# Mutating a minibinder against a Caenorhabditis nigoni BTB domain protein

The target is a BTB domain-containing protein from Caenorhabditis nigoni.

Target sequence: MLYGESAIDDSTVEGILHIGDMYATPMVVRKCEEFLLEKSKKSAKKLLEMVARYNLENLKQKCMSEIKTVADIQAVLPSNVEDLDHQILAELFKKSISLH

Starting minibinder sequence: MSPEEREREIERRAEEIVEIAARAAEEGDEEAEREFVRRAAEIASNALFVKVPFMLLDKIKEHPEHAEEYKELFRELIRQFEKKMAALQ

Computed backbone of the complex, before any changes:
């Protein structure tokens, strides 16, 4: 299913992204990622959860560039850390030692 | 195992690893350093991997005179975790 850009907002993007991922429609996934990069007001924690679930490489790079303190790292960790991708975990902790 | 029991087990295992790190960093114990590397290579859960780095950062803050020793152990922990994950491809 393809959505126009005007239909993608913070209330719809996760559902659209799930459908785009489920049906392997890269253009839909890319448009959702563009919205998340440019216009979304979602928290860094929520964005990294979506990065891990949908493998959104450009969004990952942006989120990681915005982490500047150990508190920022703590804020993005989910309650159930087993849900986080291990590469993201390693990148977060490599960043934490460079900040200290 | 209940969530509470699992959390206590993770904390206990993390405390053991960090105690080994403290002997390596604060006492220059070379056997403890080798044991730390061995324990780091065996970490299989994200929960344990998250707990140990934060505790090491606390140790660096509490013991700035040993900060470089602790930082090297921290980097080694990350190295072992990445190596393990690469091998699971």
């Amino acid at each position: 299913m393809l959505y126009g850009e005007s239909a993608i907002d913070d209330s719809t993007v996760e559902g659209i992204l799930h459908i785009g991922d489920m049906y392997a429609t890269p253009m839909v996934v890319r448009k959702c990622e563009e919205f998340l990069l440019e216009k979304s007001k979602k928290s860094a924690k929520k964005l990294l959860e979506m990065v891990a679930r949908y493998n959104l490489e450009n969004l990952k790079q942006k989120c990681m560039s915005e982490i500047k303190t150990v508190a920022d790292i703590q804020a993005v960790l989910p309650s159930n850390v087993e849900d986080l991708d291990h590469q993201i975990l390693a990148e977060l902790f490599k960043k934490s030692i460079s900040l200290h | 195992m209940s969530p509470e029991e699992r959390e206590r087990e993770i904390e206990r295992r993390a405390e053991e690893i960090v105690e080994i790190a403290a002997r390596a960093a604060e006492e220059g114990d070379e056997e403890a350093e080798r044991e730390f590397v061995r324990r780091a290579a065996e970490i299989a859960s994200n929960a344990l991997f998250v707990k140990v780095p934060f505790m090491l950062l606390d140790k660096i803050k509490e013991h700035p005179e040993h900060a470089e020793e602790y930082k090297e152990l921290f980097r080694e922990l990350i190295r072992q975790f990445e190596k393990k994950m690469a091998a699971l491809q």

All structures and changes in binding described here are computed predictions, not measurements.

## 1. Glutamate 82 to methionine

The starting design is the first template, the design that each variant is made from and compared with. Its Glu82, in helix 4, rests against target Ala90 and forms a salt bridge with target Lys94. The first mutation is glutamate 82 to methionine.

Predicted affinity falls sharply, and the template stays. The variant cannot be placed reliably on the target. A greasy, neutral side chain may be a poorer neighbour for the positive lysine than an acid is.

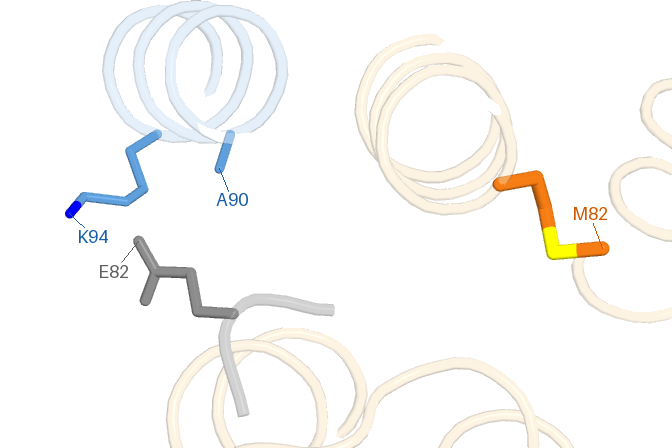
Glutamate 82 to methionine near target Ala90 and Lys94, with the variant laid onto the earlier design's pose, the old side chain gray, the new one orange and target residues blue. In every panel, a dashed line is a polar contact in that particular model; the text follows the consensus of the predictions, so the two can differ.

## 2. Phenylalanine 81 to tyrosine

Binder Phe81, also in helix 4, lies against target His86. Changing phenylalanine 81 to tyrosine adds a hydroxyl to the ring.

Predicted affinity rises, and this variant becomes the template. Tyr81 meets the same histidine and makes no new hydrogen bond to the target, so the contacts do not explain the gain. A more polar ring may simply suit this polar neighbour.

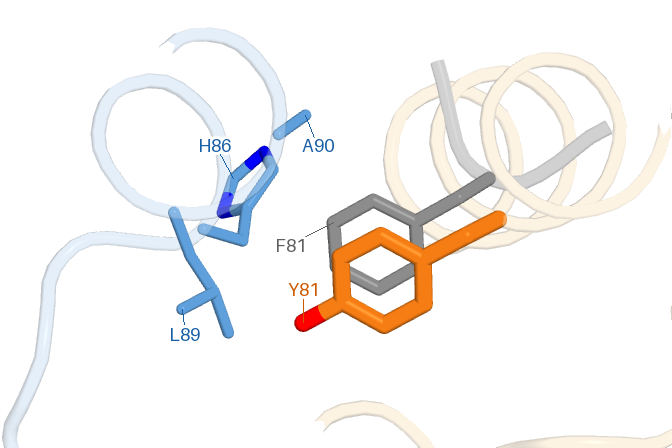
Phenylalanine 81 to tyrosine, with target His86, Leu89 and Ala90.

## 3. Isoleucine 60 to glutamate

In helix 3, binder Ile60 only grazes target Ile97. This variant changes isoleucine 60 to glutamate.

The result is a steep fall in predicted affinity, and the mutation is dropped. No dependable binding arrangement emerges. So faint a contact hardly accounts for the loss, but a charge may be costly beside a hydrophobic surface, or the isoleucine may support the binder's own fold.

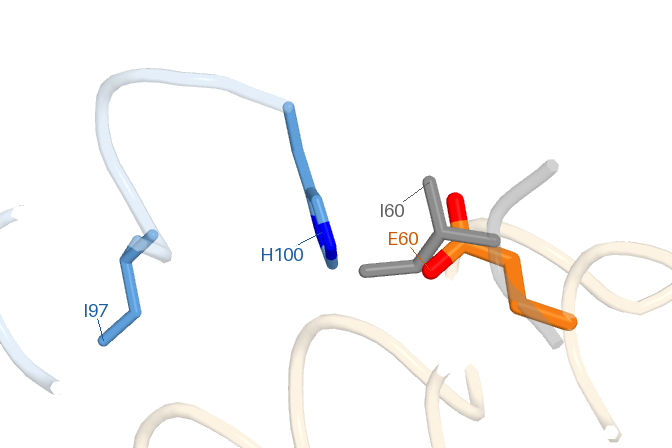
Isoleucine 60 to glutamate, with target Ile97 and His100.

## 4. Glutamate 30 to proline

Binder Glu30 sits in helix 2 and has no lasting contact with the target. The mutation here is glutamate 30 to proline.

Predicted affinity is essentially unchanged, so the template keeps Glu30. Pro30 also stays clear of the target. Proline often disrupts helices, but it is tolerated near their starts, which may be the situation here.

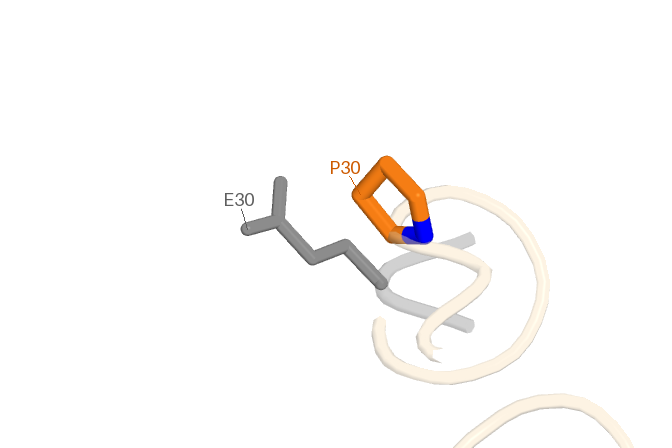
Glutamate 30 to proline, with no target residue close enough to be drawn.

## 5. Alanine 47 to tyrosine

Binder Ala47, early in helix 3, uses its backbone to hydrogen bond with target Glu82. Mutating alanine 47 to tyrosine replaces a methyl group with a large ring.

Predicted affinity falls a long way, and alanine is retained. The modelled complex is too uncertain to show contacts. A backbone hydrogen bond needs a close approach, which the ring probably obstructs.

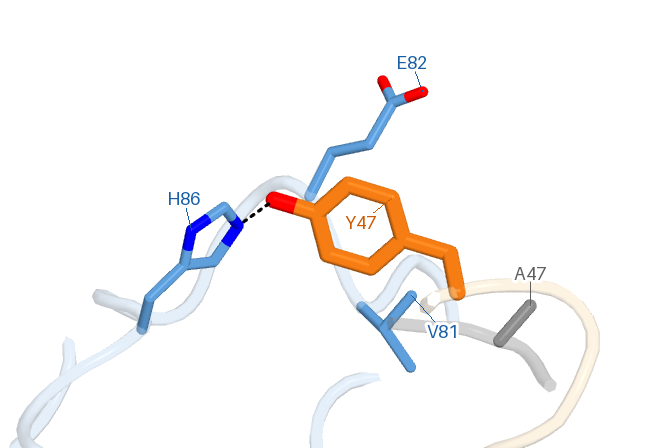
Alanine 47 to tyrosine, with target Val81, Glu82 and His86.

## 6. Serine 45 to phenylalanine

Binder Ser45, in the loop leading into helix 3, just brushes target Glu82. The variant carries serine 45 to phenylalanine.

Again predicted affinity falls steeply, leaving the template as it is. There is no trustworthy placement to inspect. Serine often caps the start of a helix, and phenylalanine could both remove that support and crowd the target's glutamate.

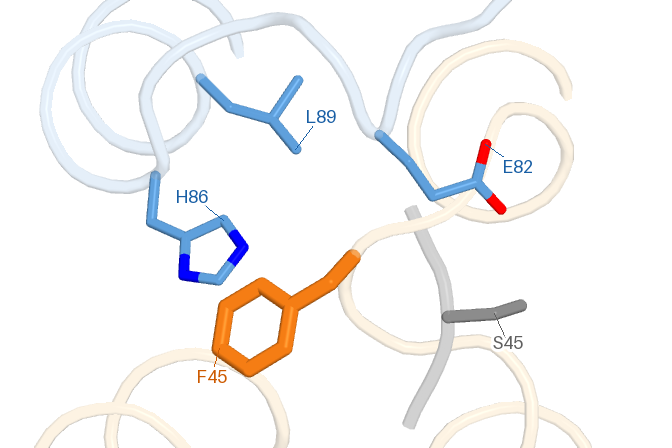
Serine 45 to phenylalanine, with target Glu82, His86 and Leu89.

## 7. Alanine 47 to isoleucine

This variant returns to binder Ala47 and its backbone hydrogen bond with target Glu82, changing alanine 47 to isoleucine.

A large fall in predicted affinity follows, and Ala47 stays. The binder's position on the target is again unresolved. With an aromatic and a branched side chain faring alike, lack of room is the simplest inference.

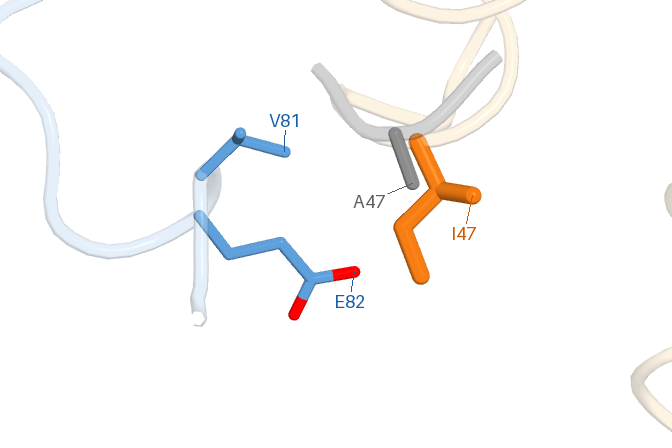
Alanine 47 to isoleucine, with target Val81 and Glu82.

## 8. Isoleucine 78 to leucine

In the template, Ile78 of helix 4 nestles against target Ala90 and Lys94. The mutation isoleucine 78 to leucine preserves size and hydrophobicity while moving the side chain's branch point.

Predicted affinity falls heavily, and the variant is set aside. It yields no reliable complex. Since the two residues are isomers, shape probably matters, either against the target or within the binder.

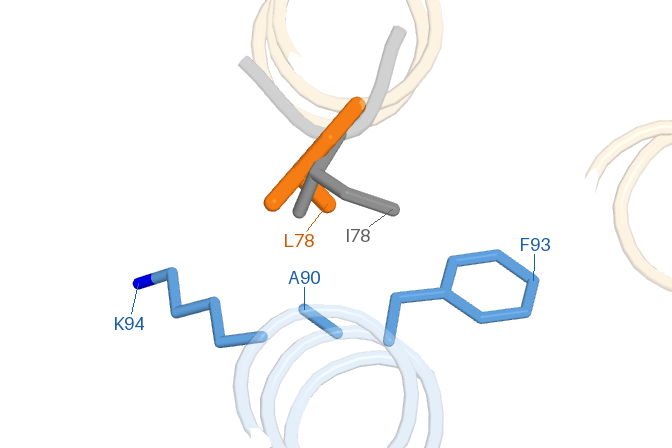
Isoleucine 78 to leucine, with target Ala90, Phe93 and Lys94.

## 9. Asparagine 46 to lysine

Binder Asn46, at the start of helix 3, hydrogen bonds to the backbone of target Val81 and Leu84, while its own backbone bonds to target Glu82. It also touches target Val81, Glu82 and Leu89. Here the change is asparagine 46 to lysine.

Predicted affinity falls, so Asn46 remains. Lys46 bonds to the backbone of target Glu82 and Leu84 and contacts target Val81, Glu82 and His86. However, the bond to Val81 is gone, as are the bonds from the backbone of binder residues 46 and 47 to Glu82. An amide can both donate and accept hydrogen bonds, whereas lysine's amine only donates, which may explain the rearranged network.

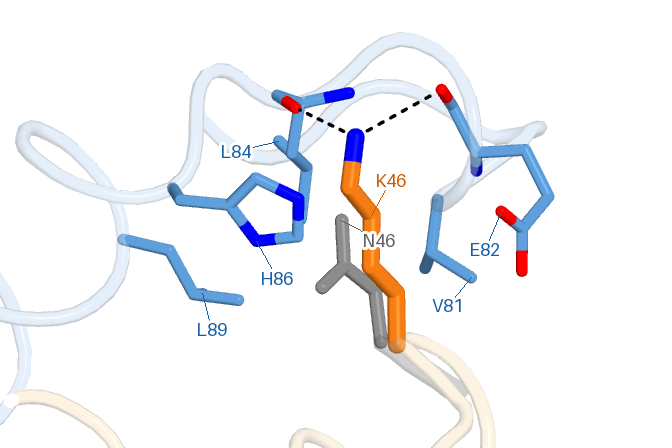
Asparagine 46 to lysine, with target Val81, Glu82, Leu84, His86 and Leu89.

## 10. Phenylalanine 54 to valine

From the middle of helix 3, binder Phe54 reaches target Val70, Ile73, Gln74, Leu77 and Phe93, a largely hydrophobic pocket. This variant changes phenylalanine 54 to valine.

The fall in predicted affinity is large, and the template is unchanged. No convincing bound structure results. Valine is probably too short to fill the pocket, and its branching close to the backbone is also less favorable in a helix.

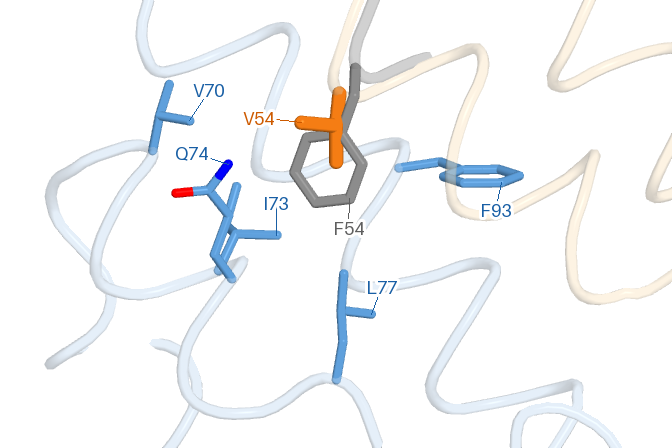
Phenylalanine 54 to valine, with target Val70, Ile73, Gln74, Leu77 and Phe93.

## 11. Proline 53 to serine

Binder Pro53 lies within helix 3 and touches target Phe93. The mutation is proline 53 to serine.

Predicted affinity rises sharply, and the variant, carrying Tyr81 and Ser53, is the new template. Ser53 still touches Phe93, and the new contacts appear elsewhere: binder Leu57 reaches target Phe93 and Ser96, and binder Arg75 meets target Ile97. Proline lacks the backbone NH that a helix uses for hydrogen bonding, so replacing it may let the helix settle more closely onto the target.

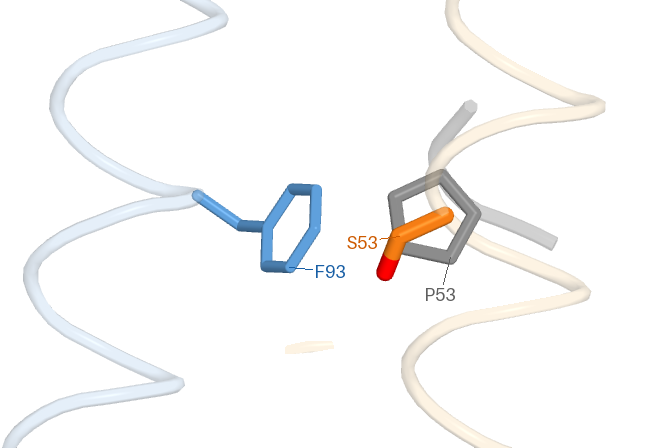
Proline 53 to serine, with target Phe93.

## 12. Phenylalanine 74 to arginine

Binder Phe74, in helix 4, presses against target Phe93 and Ile97. The variant changes phenylalanine 74 to arginine.

Predicted affinity falls markedly, and Phe74 is kept. Arg74 hydrogen bonds to target Ser96 but gives up the ring's hydrophobic contacts. Binder Ser45, Ile78 and Tyr81 gain interactions with target Glu82, Ile97 and Ala90, respectively. Meanwhile, binder Val50 loses target Val81, and binder Leu57 loses target Phe93 and Ser96. The scattered gains apparently cannot make up for disturbing the hydrophobic centre.

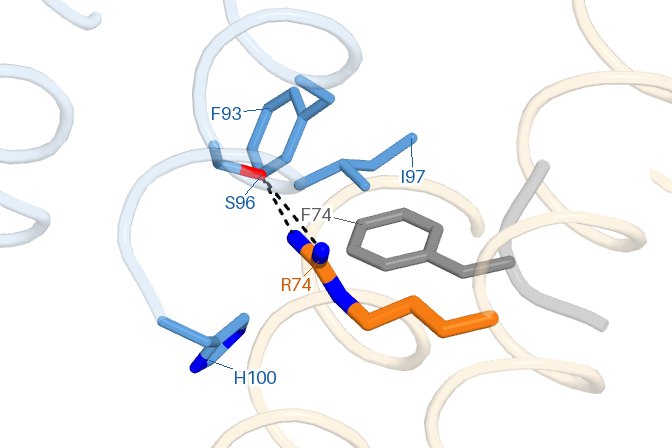
Phenylalanine 74 to arginine, with target Phe93, Ser96, Ile97 and His100.

## 13. Serine 53 to alanine

The template's Ser53 sits against target Phe93. Mutating serine 53 to alanine removes only its hydroxyl.

Predicted affinity falls, and serine stays. Ala53 maintains the Phe93 contact, though binder Ile78 loses touch with target Ala90. Alanine generally favors helices more than serine does, so helix stability cannot be the whole story at this position. The hydroxyl may fine-tune the fit, but the contacts do not show how.

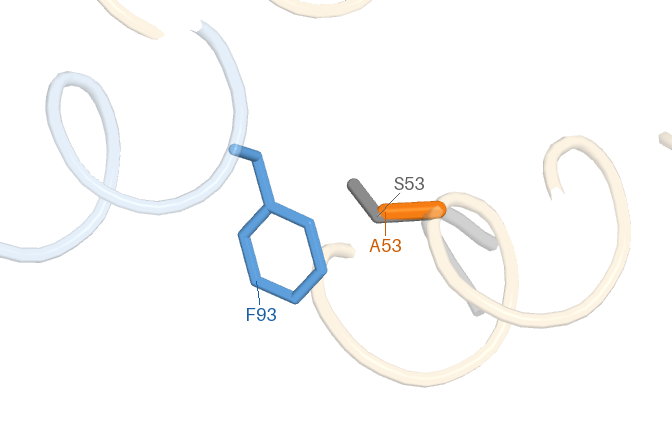
Serine 53 to alanine, with target Phe93.

## 14. Phenylalanine 54 to leucine

Binder Phe54 still occupies the pocket formed by target Val70, Ile73, Gln74, Leu77 and Phe93. This time the mutation is phenylalanine 54 to leucine.

The variant shows a fall in predicted affinity and is not carried forward. Leu54 reaches Leu77 and Phe93 but misses the rest. Being hydrophobic seems insufficient without the ring's breadth and reach.

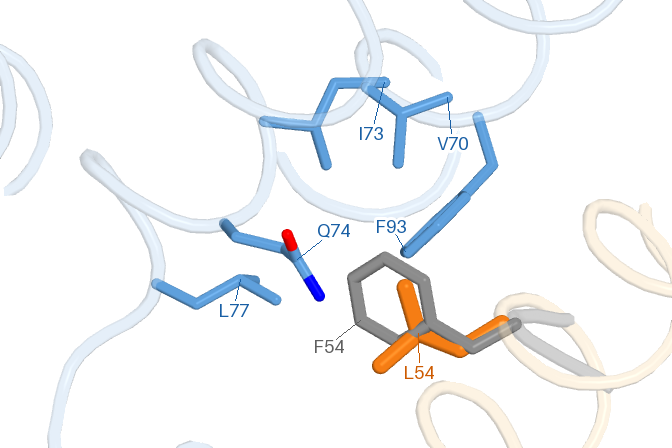
Phenylalanine 54 to leucine, with target Val70, Ile73, Gln74, Leu77 and Phe93.

## 15. Phenylalanine 54 to glutamine

Changing phenylalanine 54 to glutamine puts a flexible polar side chain in place of the binder ring that spans that same pocket.

Predicted affinity falls here too, and the template keeps Phe54. Gln54 touches only target Phe93. Binder Asn46 gains a hydrogen bond to target Glu82, but binder Ala47 loses its own, and binder Leu57 parts from target Val70. Like valine and leucine, glutamine probably leaves the pocket underfilled.

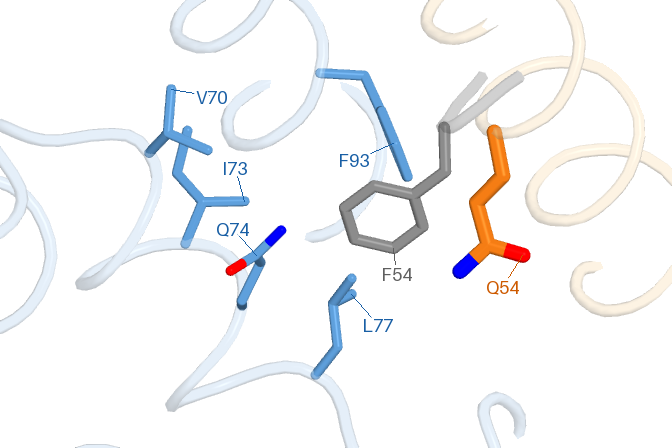
Phenylalanine 54 to glutamine, with target Val70, Ile73, Gln74, Leu77 and Phe93.

## 16. Asparagine 46 to glutamine

Binder Asn46 hydrogen bonds with target Val81, Glu82 and Leu84 and lies against target Leu89. The mutation asparagine 46 to glutamine lengthens the side chain by a carbon.

Predicted affinity holds about level, and the template retains asparagine. Gln46 preserves those hydrogen bonds, while trading close packing with target Val81 for contact with target His86. Set beside the lysine variant, this suggests that the amide matters more than its exact length.

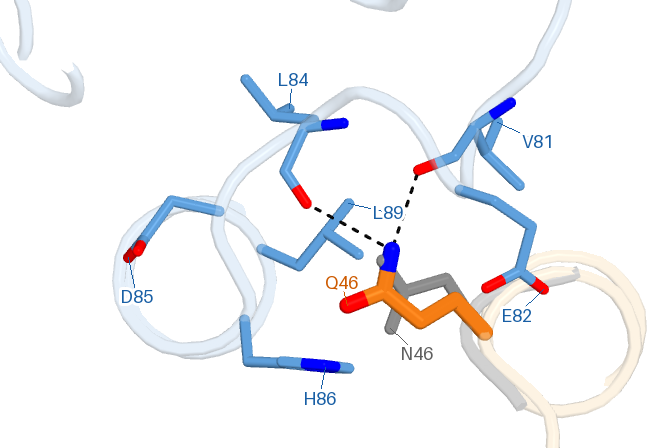
Asparagine 46 to glutamine, with target Val81, Glu82, Leu84, Asp85, His86 and Leu89.

## 17. Glutamate 82 to aspartate

Binder Glu82 contacts target Ala90 and pairs with target Lys94. Changing glutamate 82 to aspartate keeps the charge on a shorter side chain.

Predicted affinity barely moves, and Glu82 stays in the template. Asp82 still touches Ala90 but forms no salt bridge. The bridge itself therefore seems dispensable, and its loss alone is unlikely to explain the methionine result. A negative or polar group in this area may be enough.

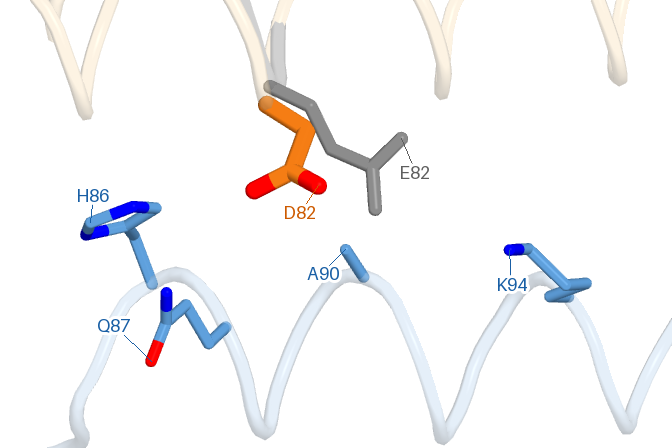
Glutamate 82 to aspartate, with target His86, Gln87, Ala90 and Lys94.

## 18. Leucine 57 to asparagine

Binder Leu57, in helix 3, lies against target Val70, Phe93 and Ser96. This variant changes leucine 57 to asparagine.

Predicted affinity rises, and the variant becomes the template. Asn57 keeps the Val70 contact, lets go of Phe93, and hydrogen bonds to target Ser96 and His100. The position appears to border the hydrophobic patch, where an amide can find polar partners that leucine cannot use.

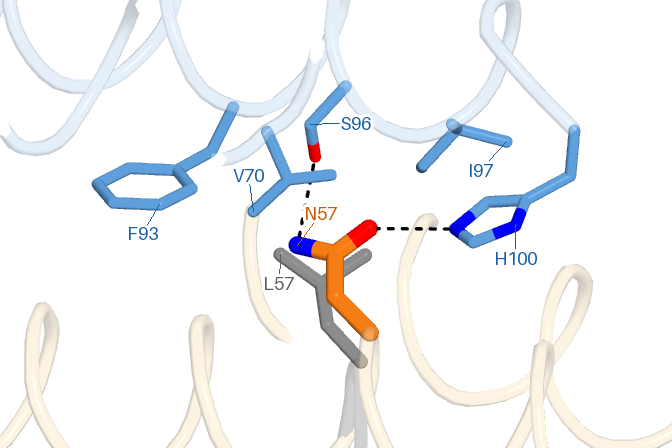
Leucine 57 to asparagine, with target Val70, Phe93, Ser96, Ile97 and His100.

## The resulting design

The best design overall combines phenylalanine 81 to tyrosine, proline 53 to serine and leucine 57 to asparagine. Its predicted affinity is far above that of the starting design, and its interface is modelled with confidence.

Final sequence: MSPEEREREIERRAEEIVEIAARAAEEGDEEAEREFVRRAAEIASNALFVKVSFMLNDKIKEHPEHAEEYKELFRELIRQYEKKMAALQ

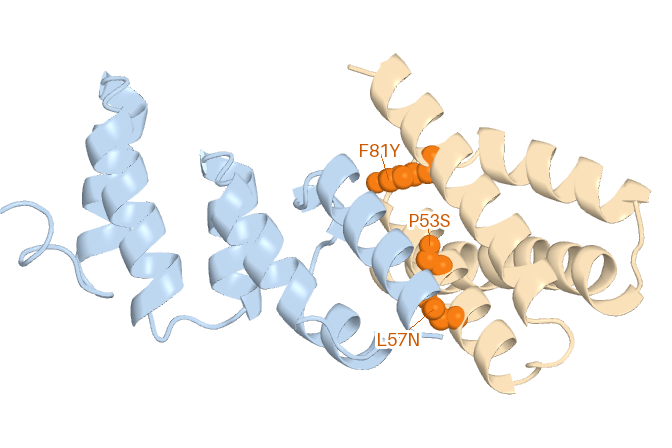
The whole final complex, with the target pale blue, the binder pale orange and the side chains that differ from the start as orange spheres.

## What this target wants from a binder

The predictions favor a closely fitted hydrophobic centre around target Phe93, supplied by binder helices 3 and 4. Binder positions 54 and 74 do best with phenylalanine, and position 78 prefers isoleucine even to leucine. Binder Phe49 and Val50 also cover this surface, though neither is varied. At position 53, serine is favored over both proline and alanine.

Around that centre, the predictions favor well-placed polar groups. The binder benefits from an amide at position 46 for the backbone of target Val81 and Leu84, asparagine at 57 for target Ser96 and His100, and tyrosine at 81 beside target His86. Either acid serves at binder position 82, near target Lys94.

The changes predicted to weaken binding, and so best avoided, are bulky side chains at binder positions 45 and 47, lysine at 46, smaller residues at 54, glutamate at 60, arginine at 74 and methionine at 82.